# Tuning a minibinder against an archaeal ribosomal protein S18-alanine N-acetyltransferase

The chemical problem at this site was how to cover exposed hydrophobic side chains while satisfying the hydroxyls and charges scattered among them. Burying nonpolar surface generally pays, but a polar group stripped of its water needs a new partner. The target was an archaeal ribosomal protein S18-alanine N-acetyltransferase, and the binder was an 84-residue helical miniprotein.

Target sequence: MYLRYFSVDDLTQVYNLACQALSERYDPTLFMTISSSWPEGFIVVGSPSGIKAFILGVTTSPMSARILMFAVCPEMRGMGIGTILMGRFLEECRKKGIRVVSLEVRKSNNAAIRFYYKAGFQSVDVIRHYYNDGEDAYLMQMFL

Starting binder: GVVLRAEDMSPETLDRVMRFMFEYLLRNFKRHGYFGYIGSSEEEYFEIFRRAFERNPNRYLEAFVGFLEEEDREALEELLEIAR

All structures and binding outcomes here were predicted computationally, and none was measured. Each step was made from, and compared with, the best design up to that point, called the reference.

## Step 1: A52D

Binder Ala52, in helix 3, grazed target Thr33 and Ser36. Per the model, A52D probably impaired recognition of the target severely. No reliable complex emerged, perhaps because a carboxylate was costly to desolvate so close to the target. The starting design remained the reference.

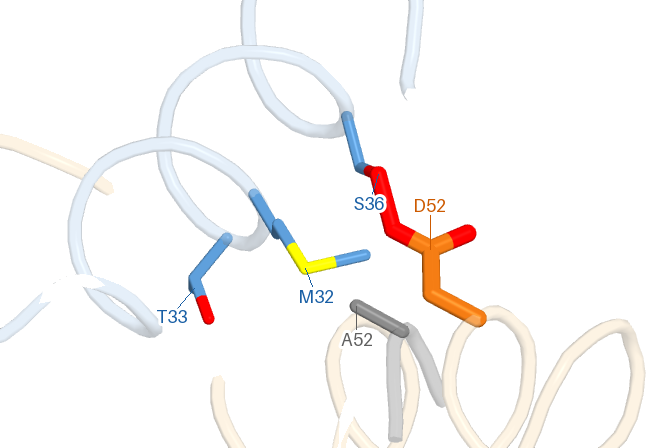
A52D near target Met32, Thr33 and Ser36, with the old side chain gray, the new one orange and target residues blue. Dashes in these pictures mark polar contacts in a single prediction; the discussion ignores those that don't recur across predictions.

## Step 2: F29Y/R59M/Y60R

Binder Phe29, in helix 1, rested on target Leu30. In helix 4, Arg59 formed a salt bridge with target Asp9, while Tyr60 lay against target Thr29 and Met32 and hydrogen-bonded to Thr33. The predicted effect on affinity was strongly detrimental. The binder could not be placed with confidence, plausibly because both polar anchors were removed together.

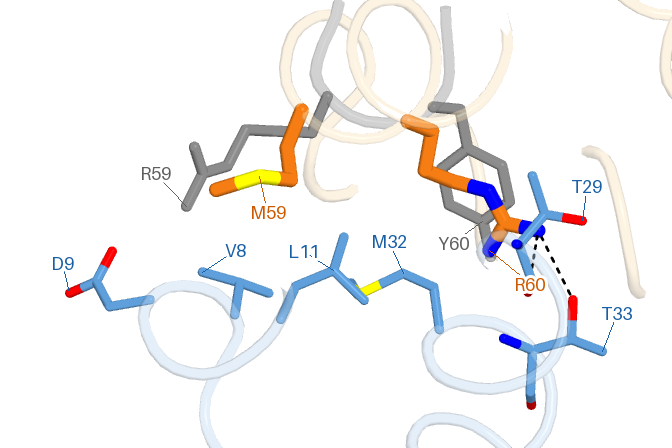
Y60R and R59M beside target Asp9, Thr29, Met32 and Thr33.

## Step 3: Y37N/Y60T/A63V

Binder Tyr37, in helix 2, contacted target Thr60, while binder Tyr60 held target Thr33 and Ala63 met target Pro28. Relative to the reference, this set made a far poorer predicted binder, with no dependable pose. Threonine kept a hydroxyl at position 60 but probably lacked tyrosine's reach, although the other mutations may also have hurt.

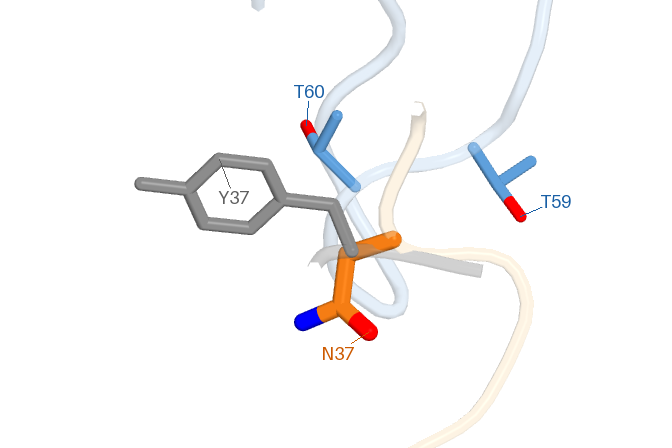
Y37N beside target Thr59 and Thr60.

## Step 4: H32M/Y34L/A63F

Binder His32 brushed target Tyr130, Tyr34 leaned on target Leu68, and Ala63 sat against target Pro28. With these mutations, the binder was expected to bind about as before, and they were not kept. Met32 reached target Tyr26, Leu30 and Leu68, Leu34 retained target Leu68, and Phe63 met target Leu11. Losses elsewhere, including binder Tyr45 against target Thr33, may have offset the added packing.

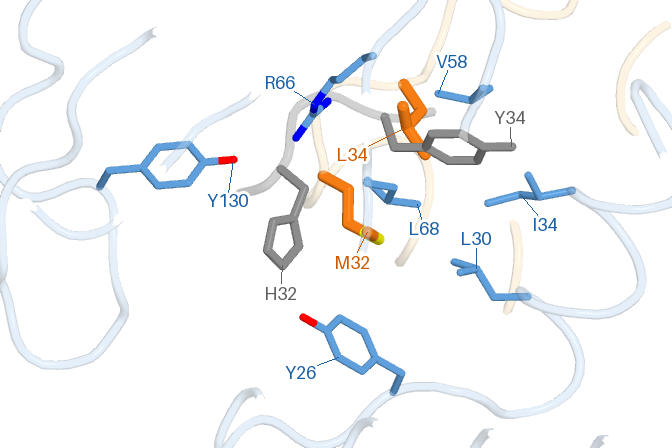
H32M and Y34L among target Tyr26, Leu30, Arg66, Leu68 and Tyr130.

## Step 5: L25F/F29Y/F67S

Binder Leu25 and Phe29 shared target Leu30, while Phe67, in helix 4, covered the target stretch from Arg25 to Pro28. Per the model, this set probably left recognition intact, and the reference stood. Ser67 made no lasting contact, but Phe25 spanned target Asp27 to Thr29, and Tyr29 met target Asp27 and Leu30. Helix 1 may thus have compensated for the missing ring.

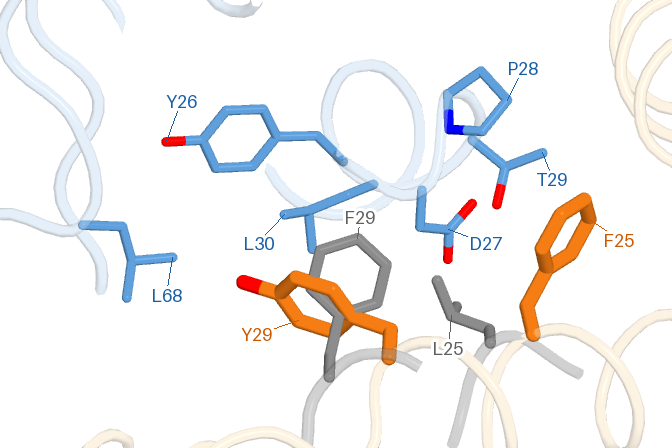
L25F and F29Y against target Asp27, Pro28, Thr29 and Leu30.

## Step 6: Y37Q/F64Y/L68E

Binder Tyr37 rested on target Thr60, Phe64 skimmed target Thr29, and Leu68 had no regular partner on the target. The computed effect on affinity was strongly detrimental, and no trustworthy pose resulted. Those sparse contacts hardly explained the loss; added polarity in helix 4 might have disturbed the binder's own packing.

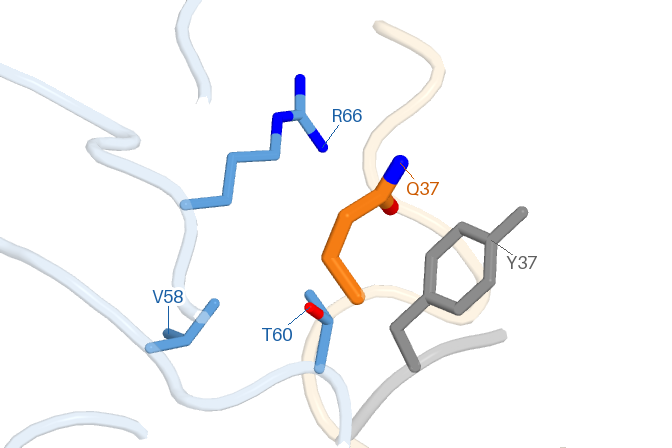
Y37Q near target Val58, Thr60 and Arg66.

## Step 7: N56Y

Binder Asn56, in the loop before helix 4, made no consistent target contact. Relative to the reference, N56Y made a far better predicted binder and was carried forward. Tyr56 packed against target Val8, suggesting that the ring covered nonpolar surface beyond asparagine's reach. Elsewhere, binder Phe64 settled onto target Asp27 and Thr29, and Glu71 paired with target Arg25, which binder Phe67 released.

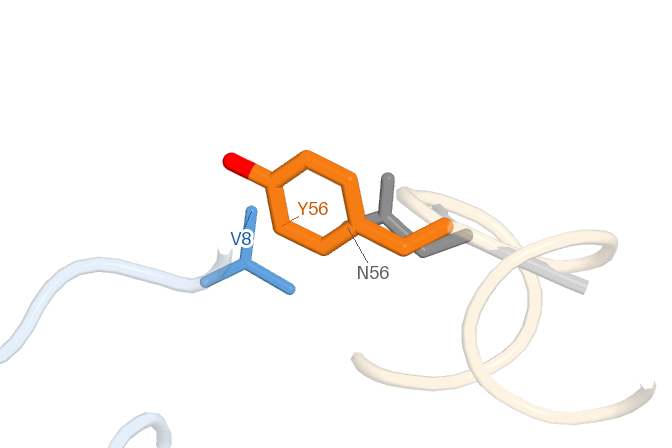
N56Y beside target Val8.

## Step 8: F29S/F49Q/F64Q

Binder Phe29 covered target Leu30, Phe49 target Thr33, and Phe64 target Asp27 and Thr29. With all three made polar, the binder was predicted to bind far less avidly, so the N56Y design stayed the reference. The pose became uncertain, probably because the rings supplied packing at the interface or within the binder.

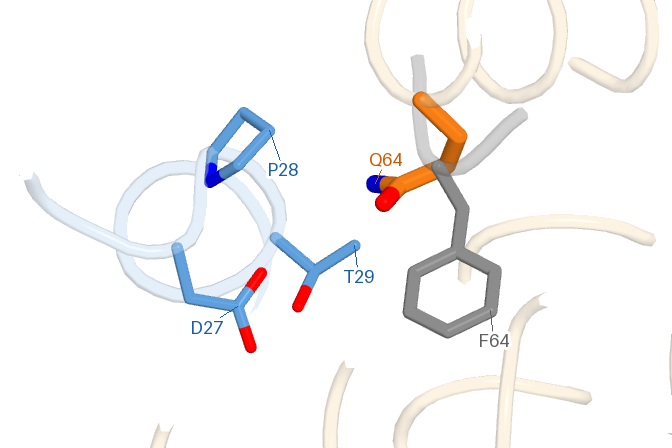
F64Q near target Asp27, Pro28 and Thr29.

## Step 9: L25F/Y34F/F67W

Binder Leu25 contacted target Asp27 and Leu30, Tyr34 grazed target Arg66, and Phe67 lay along target Tyr26 to Pro28. Per the model, the set probably impaired recognition. Phe25 lost target Asp27, although Phe34 gained target Leu30 and Leu68, and Trp67 added target Arg25. The contacts gave no clear explanation, but the larger rings may have fitted awkwardly.

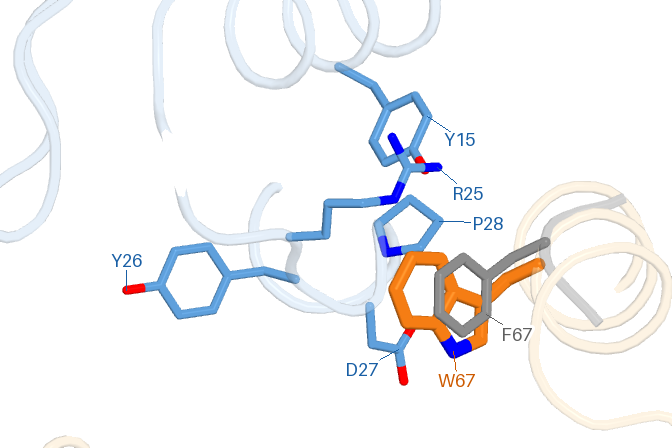
F67W against target Tyr15 and Arg25 through Pro28.

## Step 10: G36R/Y37R/A52S

In helix 2, binder Gly36 had no stable contact and Tyr37 leaned on target Arg66. Binder Ala52 brushed target Met32 and Ser36. The predicted effect on affinity was beneficial, and all three mutations entered the reference.

Arg37 hydrogen-bonded through its backbone to target Arg66, and also bonded to the backbone and side chain of target Tyr130. Binder Arg36 and Ser52 made only glancing contacts. Arginine's length and hydrogen-bond donors plausibly suited position 37, but its contribution was not isolated.

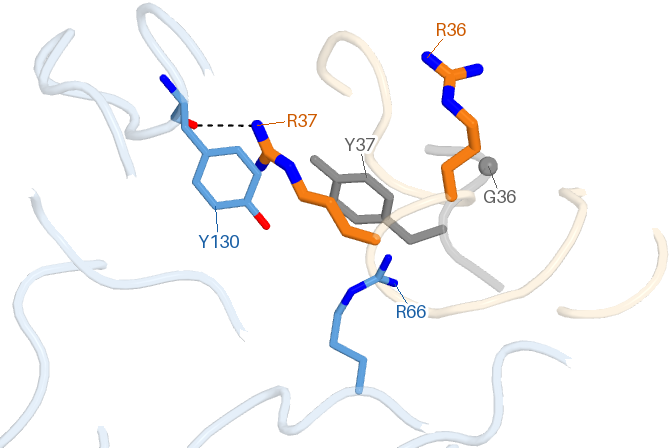
Y37R and G36R near target Arg66 and Tyr130, with the old binder laid onto the new pose.

## Step 11: R59E/Y60F/A63V

Binder Arg59 paired with target Asp9, Tyr60 hydrogen-bonded to target Thr33, and Ala63 skimmed target Leu11 and Pro28. Relative to the reference, this made a far poorer binder in the model. Glu59 and Phe60 kept much of the packing and Val63 added some, but the salt bridge and hydrogen bonds disappeared. Those losses, plus a negative charge near target Asp9, were the likely cost.

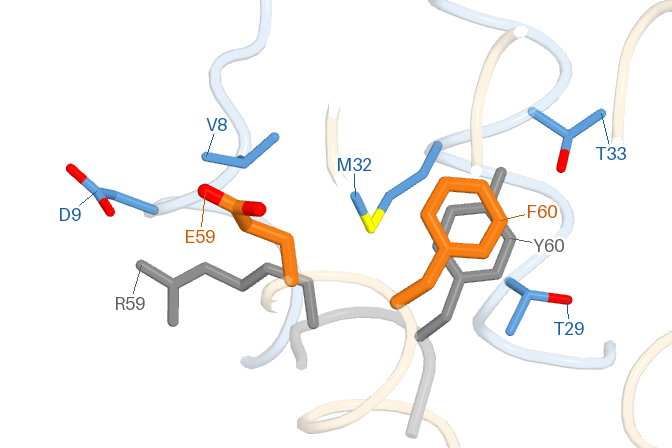
Y60F and R59E beside target Val8, Asp9, Thr29, Met32 and Thr33.

## Step 12: R36K/G39A/E71V

Binder Arg36 and the loop residue Gly39 both lightly touched target Arg66, while Glu71 formed a salt bridge with target Arg25. With these mutations, the binder was expected to bind much less avidly. Lys36 and Ala39 held no steady contacts, and Val71 met target Arg25 without balancing its charge. The lost ion pair or a less flexible loop could have been responsible.

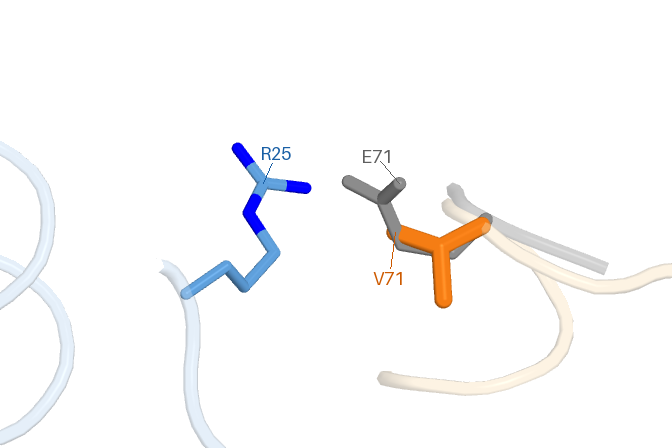
E71V beside target Arg25.

## Step 13: F29Y/R31L/Y60Q

Binder Phe29 lay against target Tyr26 and Asp27, Arg31 hydrogen-bonded to target Asn132, and Tyr60 engaged target Thr29, Met32 and Thr33. Per the model, the set probably impaired recognition severely, leaving no credible pose. Glutamine can hydrogen-bond but presumably could not replace the rigid ring, and losing binder Arg31 may have added to the damage.

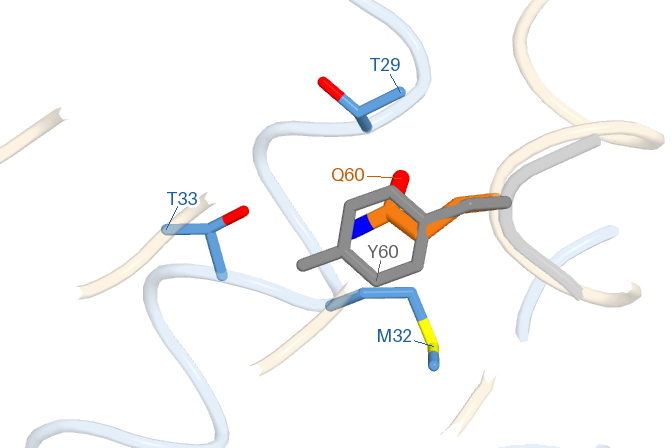
Y60Q near target Thr29, Met32 and Thr33, with the variant laid onto the earlier design's pose.

## Step 14: Y45L

Binder Tyr45, in helix 3, packed against target Leu30 and Thr33. The modelled effect on affinity was strongly detrimental. Leu45 only just reached target Thr33, and binder Arg37 lost its packing with target Tyr130. Hydrophobicity alone seemed insufficient here, probably because leucine lacked tyrosine's length and flat face.

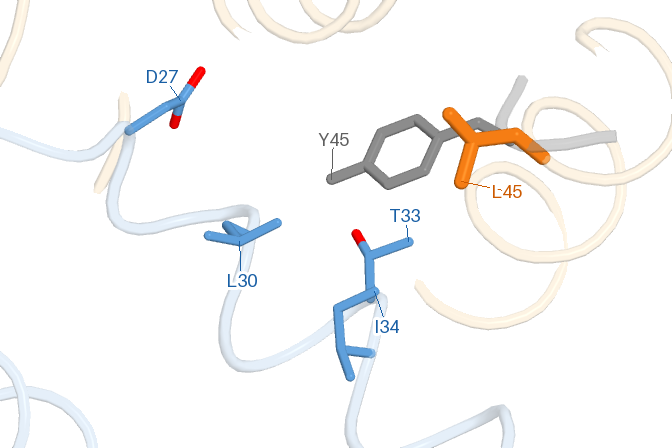
Y45L near target Asp27, Leu30, Thr33 and Ile34.

## Step 15: F29L

Binder Phe29 contacted target Tyr26 and Asp27. Relative to the reference, F29L made a roughly equivalent predicted binder, so the step 10 design stayed. Leu29 rested on target Leu30 instead, while binder Arg37 gained a salt bridge with target Glu104. Position 29 apparently did not need an aromatic ring.

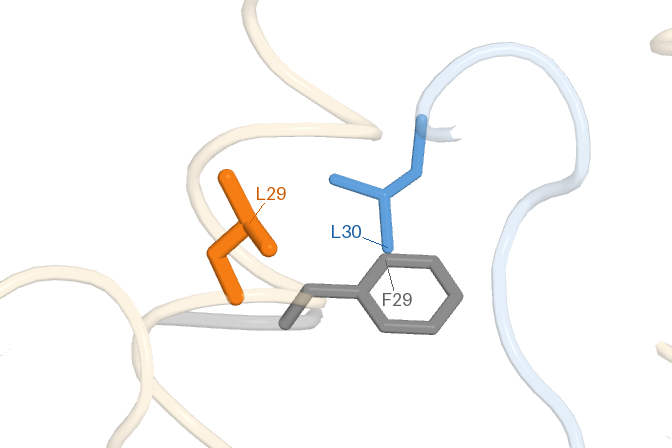
F29L beside target Leu30, with the old binder laid onto the new pose.

## Step 16: R36W

Binder Arg36 made only passing contact with target Arg66. With R36W, the model suggested that the binder might well bind less avidly. Trp36 found no lasting partner. The contacts did little to explain the decline, though an exposed position would generally suit arginine better than a large nonpolar ring.

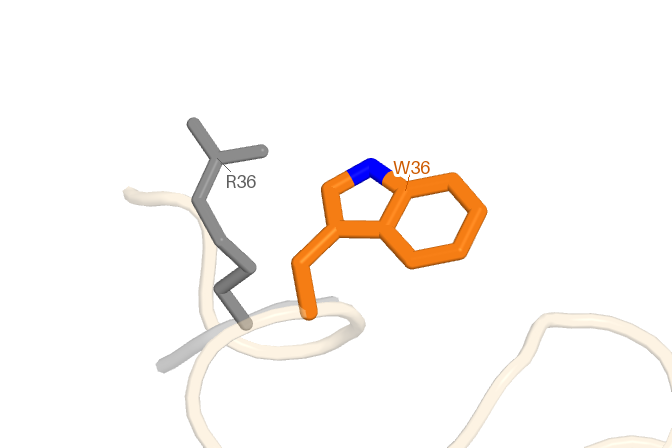
R36W, with no target residue close enough to be drawn.

## Step 17: F29L/Y34M/S40K

Binder Phe29 lay on target Tyr26 and Asp27, Tyr34 grazed target Asp27 and Leu30, and the loop residue Ser40 had no steady partner. Per the model, the set probably enhanced recognition greatly, and it became the reference.

Leu29 met target Leu30, Met34 nestled among target Tyr26, Leu68 and Met69, and Lys40 hydrogen-bonded to the backbone of target Thr59. Flexible methionine may have fitted that hydrophobic patch better than tyrosine. Since F29L alone was neutral, the gain probably required Y34M, S40K or both.

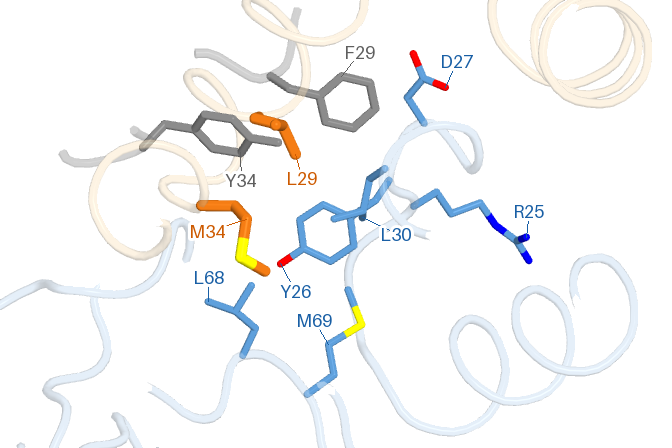
Y34M and F29L among target Tyr26, Asp27, Leu30, Leu68 and Met69.

## Step 18: Y60F/F64W/F67Q

Binder Tyr60 hydrogen-bonded to target Thr33, Phe64 touched target Asp27, and Phe67 covered target Tyr15 and Arg25 through Pro28. The predicted effect on affinity was detrimental. Phe60 lost the hydrogen bonds, Trp64 merely brushed target Thr29, and Gln67 retained only target Pro28. The cost probably reflected thinner contact along helix 4, with no single mutation clearly to blame.

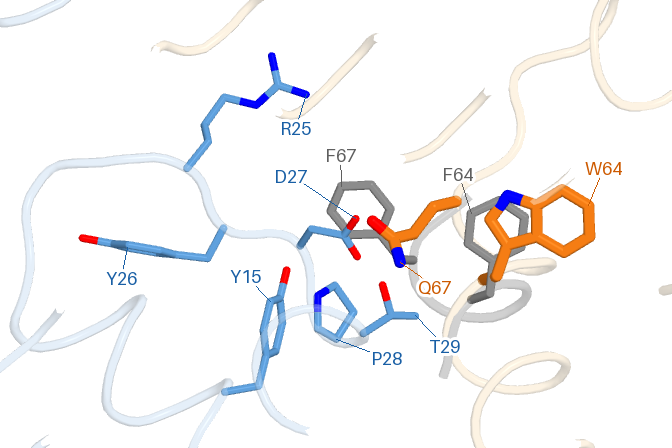
F67Q and F64W near target Tyr15 and Arg25 through Thr29.

## Step 19: I48L

Binder Ile48, in helix 3, sat against target Thr33 and Ser37. Relative to the reference, I48L made an about equivalent predicted binder and was not kept. Leu48 retained only target Ser37, while binder Arg59 and Ala63 gained packing elsewhere. A similarly sized aliphatic side chain apparently sufficed.

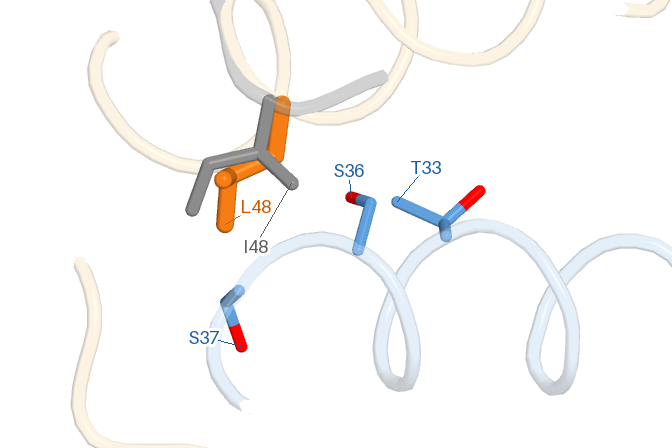
I48L beside target Thr33, Ser36 and Ser37.

## What this target wanted from a binder

The best design came from step 17 and was predicted to bind far better than the start. It carried F29L/Y34M/G36R/Y37R/S40K/A52S/N56Y.

Final binder: GVVLRAEDMSPETLDRVMRFMFEYLLRNLKRHGMFRRIGKSEEEYFEIFRRSFERYPNRYLEAFVGFLEEEDREALEELLEIAR

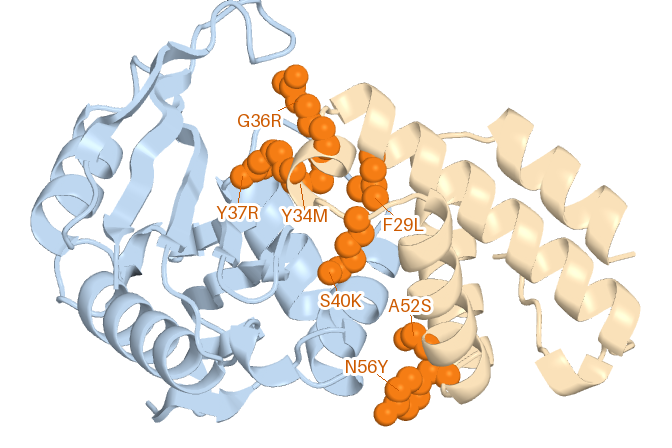
The final complex, with the target pale blue, the binder pale orange and side chains that differ from the start as orange spheres.

The predictions favored tyrosine at binder positions 56 and 45, against target Val8 and Thr33 respectively, and arginine over tryptophan at 36. Single mutations supported each of these choices. Position 29 accepted phenylalanine or leucine, and 48 accepted isoleucine or leucine.

Combined mutations gave less direct support for the rest. They favored binder Tyr60 hydrogen-bonding to target Thr33, since every set that replaced it fared worse. They also favored flexible, nonpolar Met34 by target Leu68, and long donors at 37 and 40 reaching target Tyr130 and Thr59. Complementary charges appeared useful, with binder Arg59 facing target Asp9 and Glu71 facing target Arg25. Binder Phe67 covered the target loop around Tyr26, though one combination tolerated its loss.

The predictions argued against aspartate at position 52, against making several packing phenylalanines polar at once, and against giving up hydrogen bonds or salt bridges for packing alone.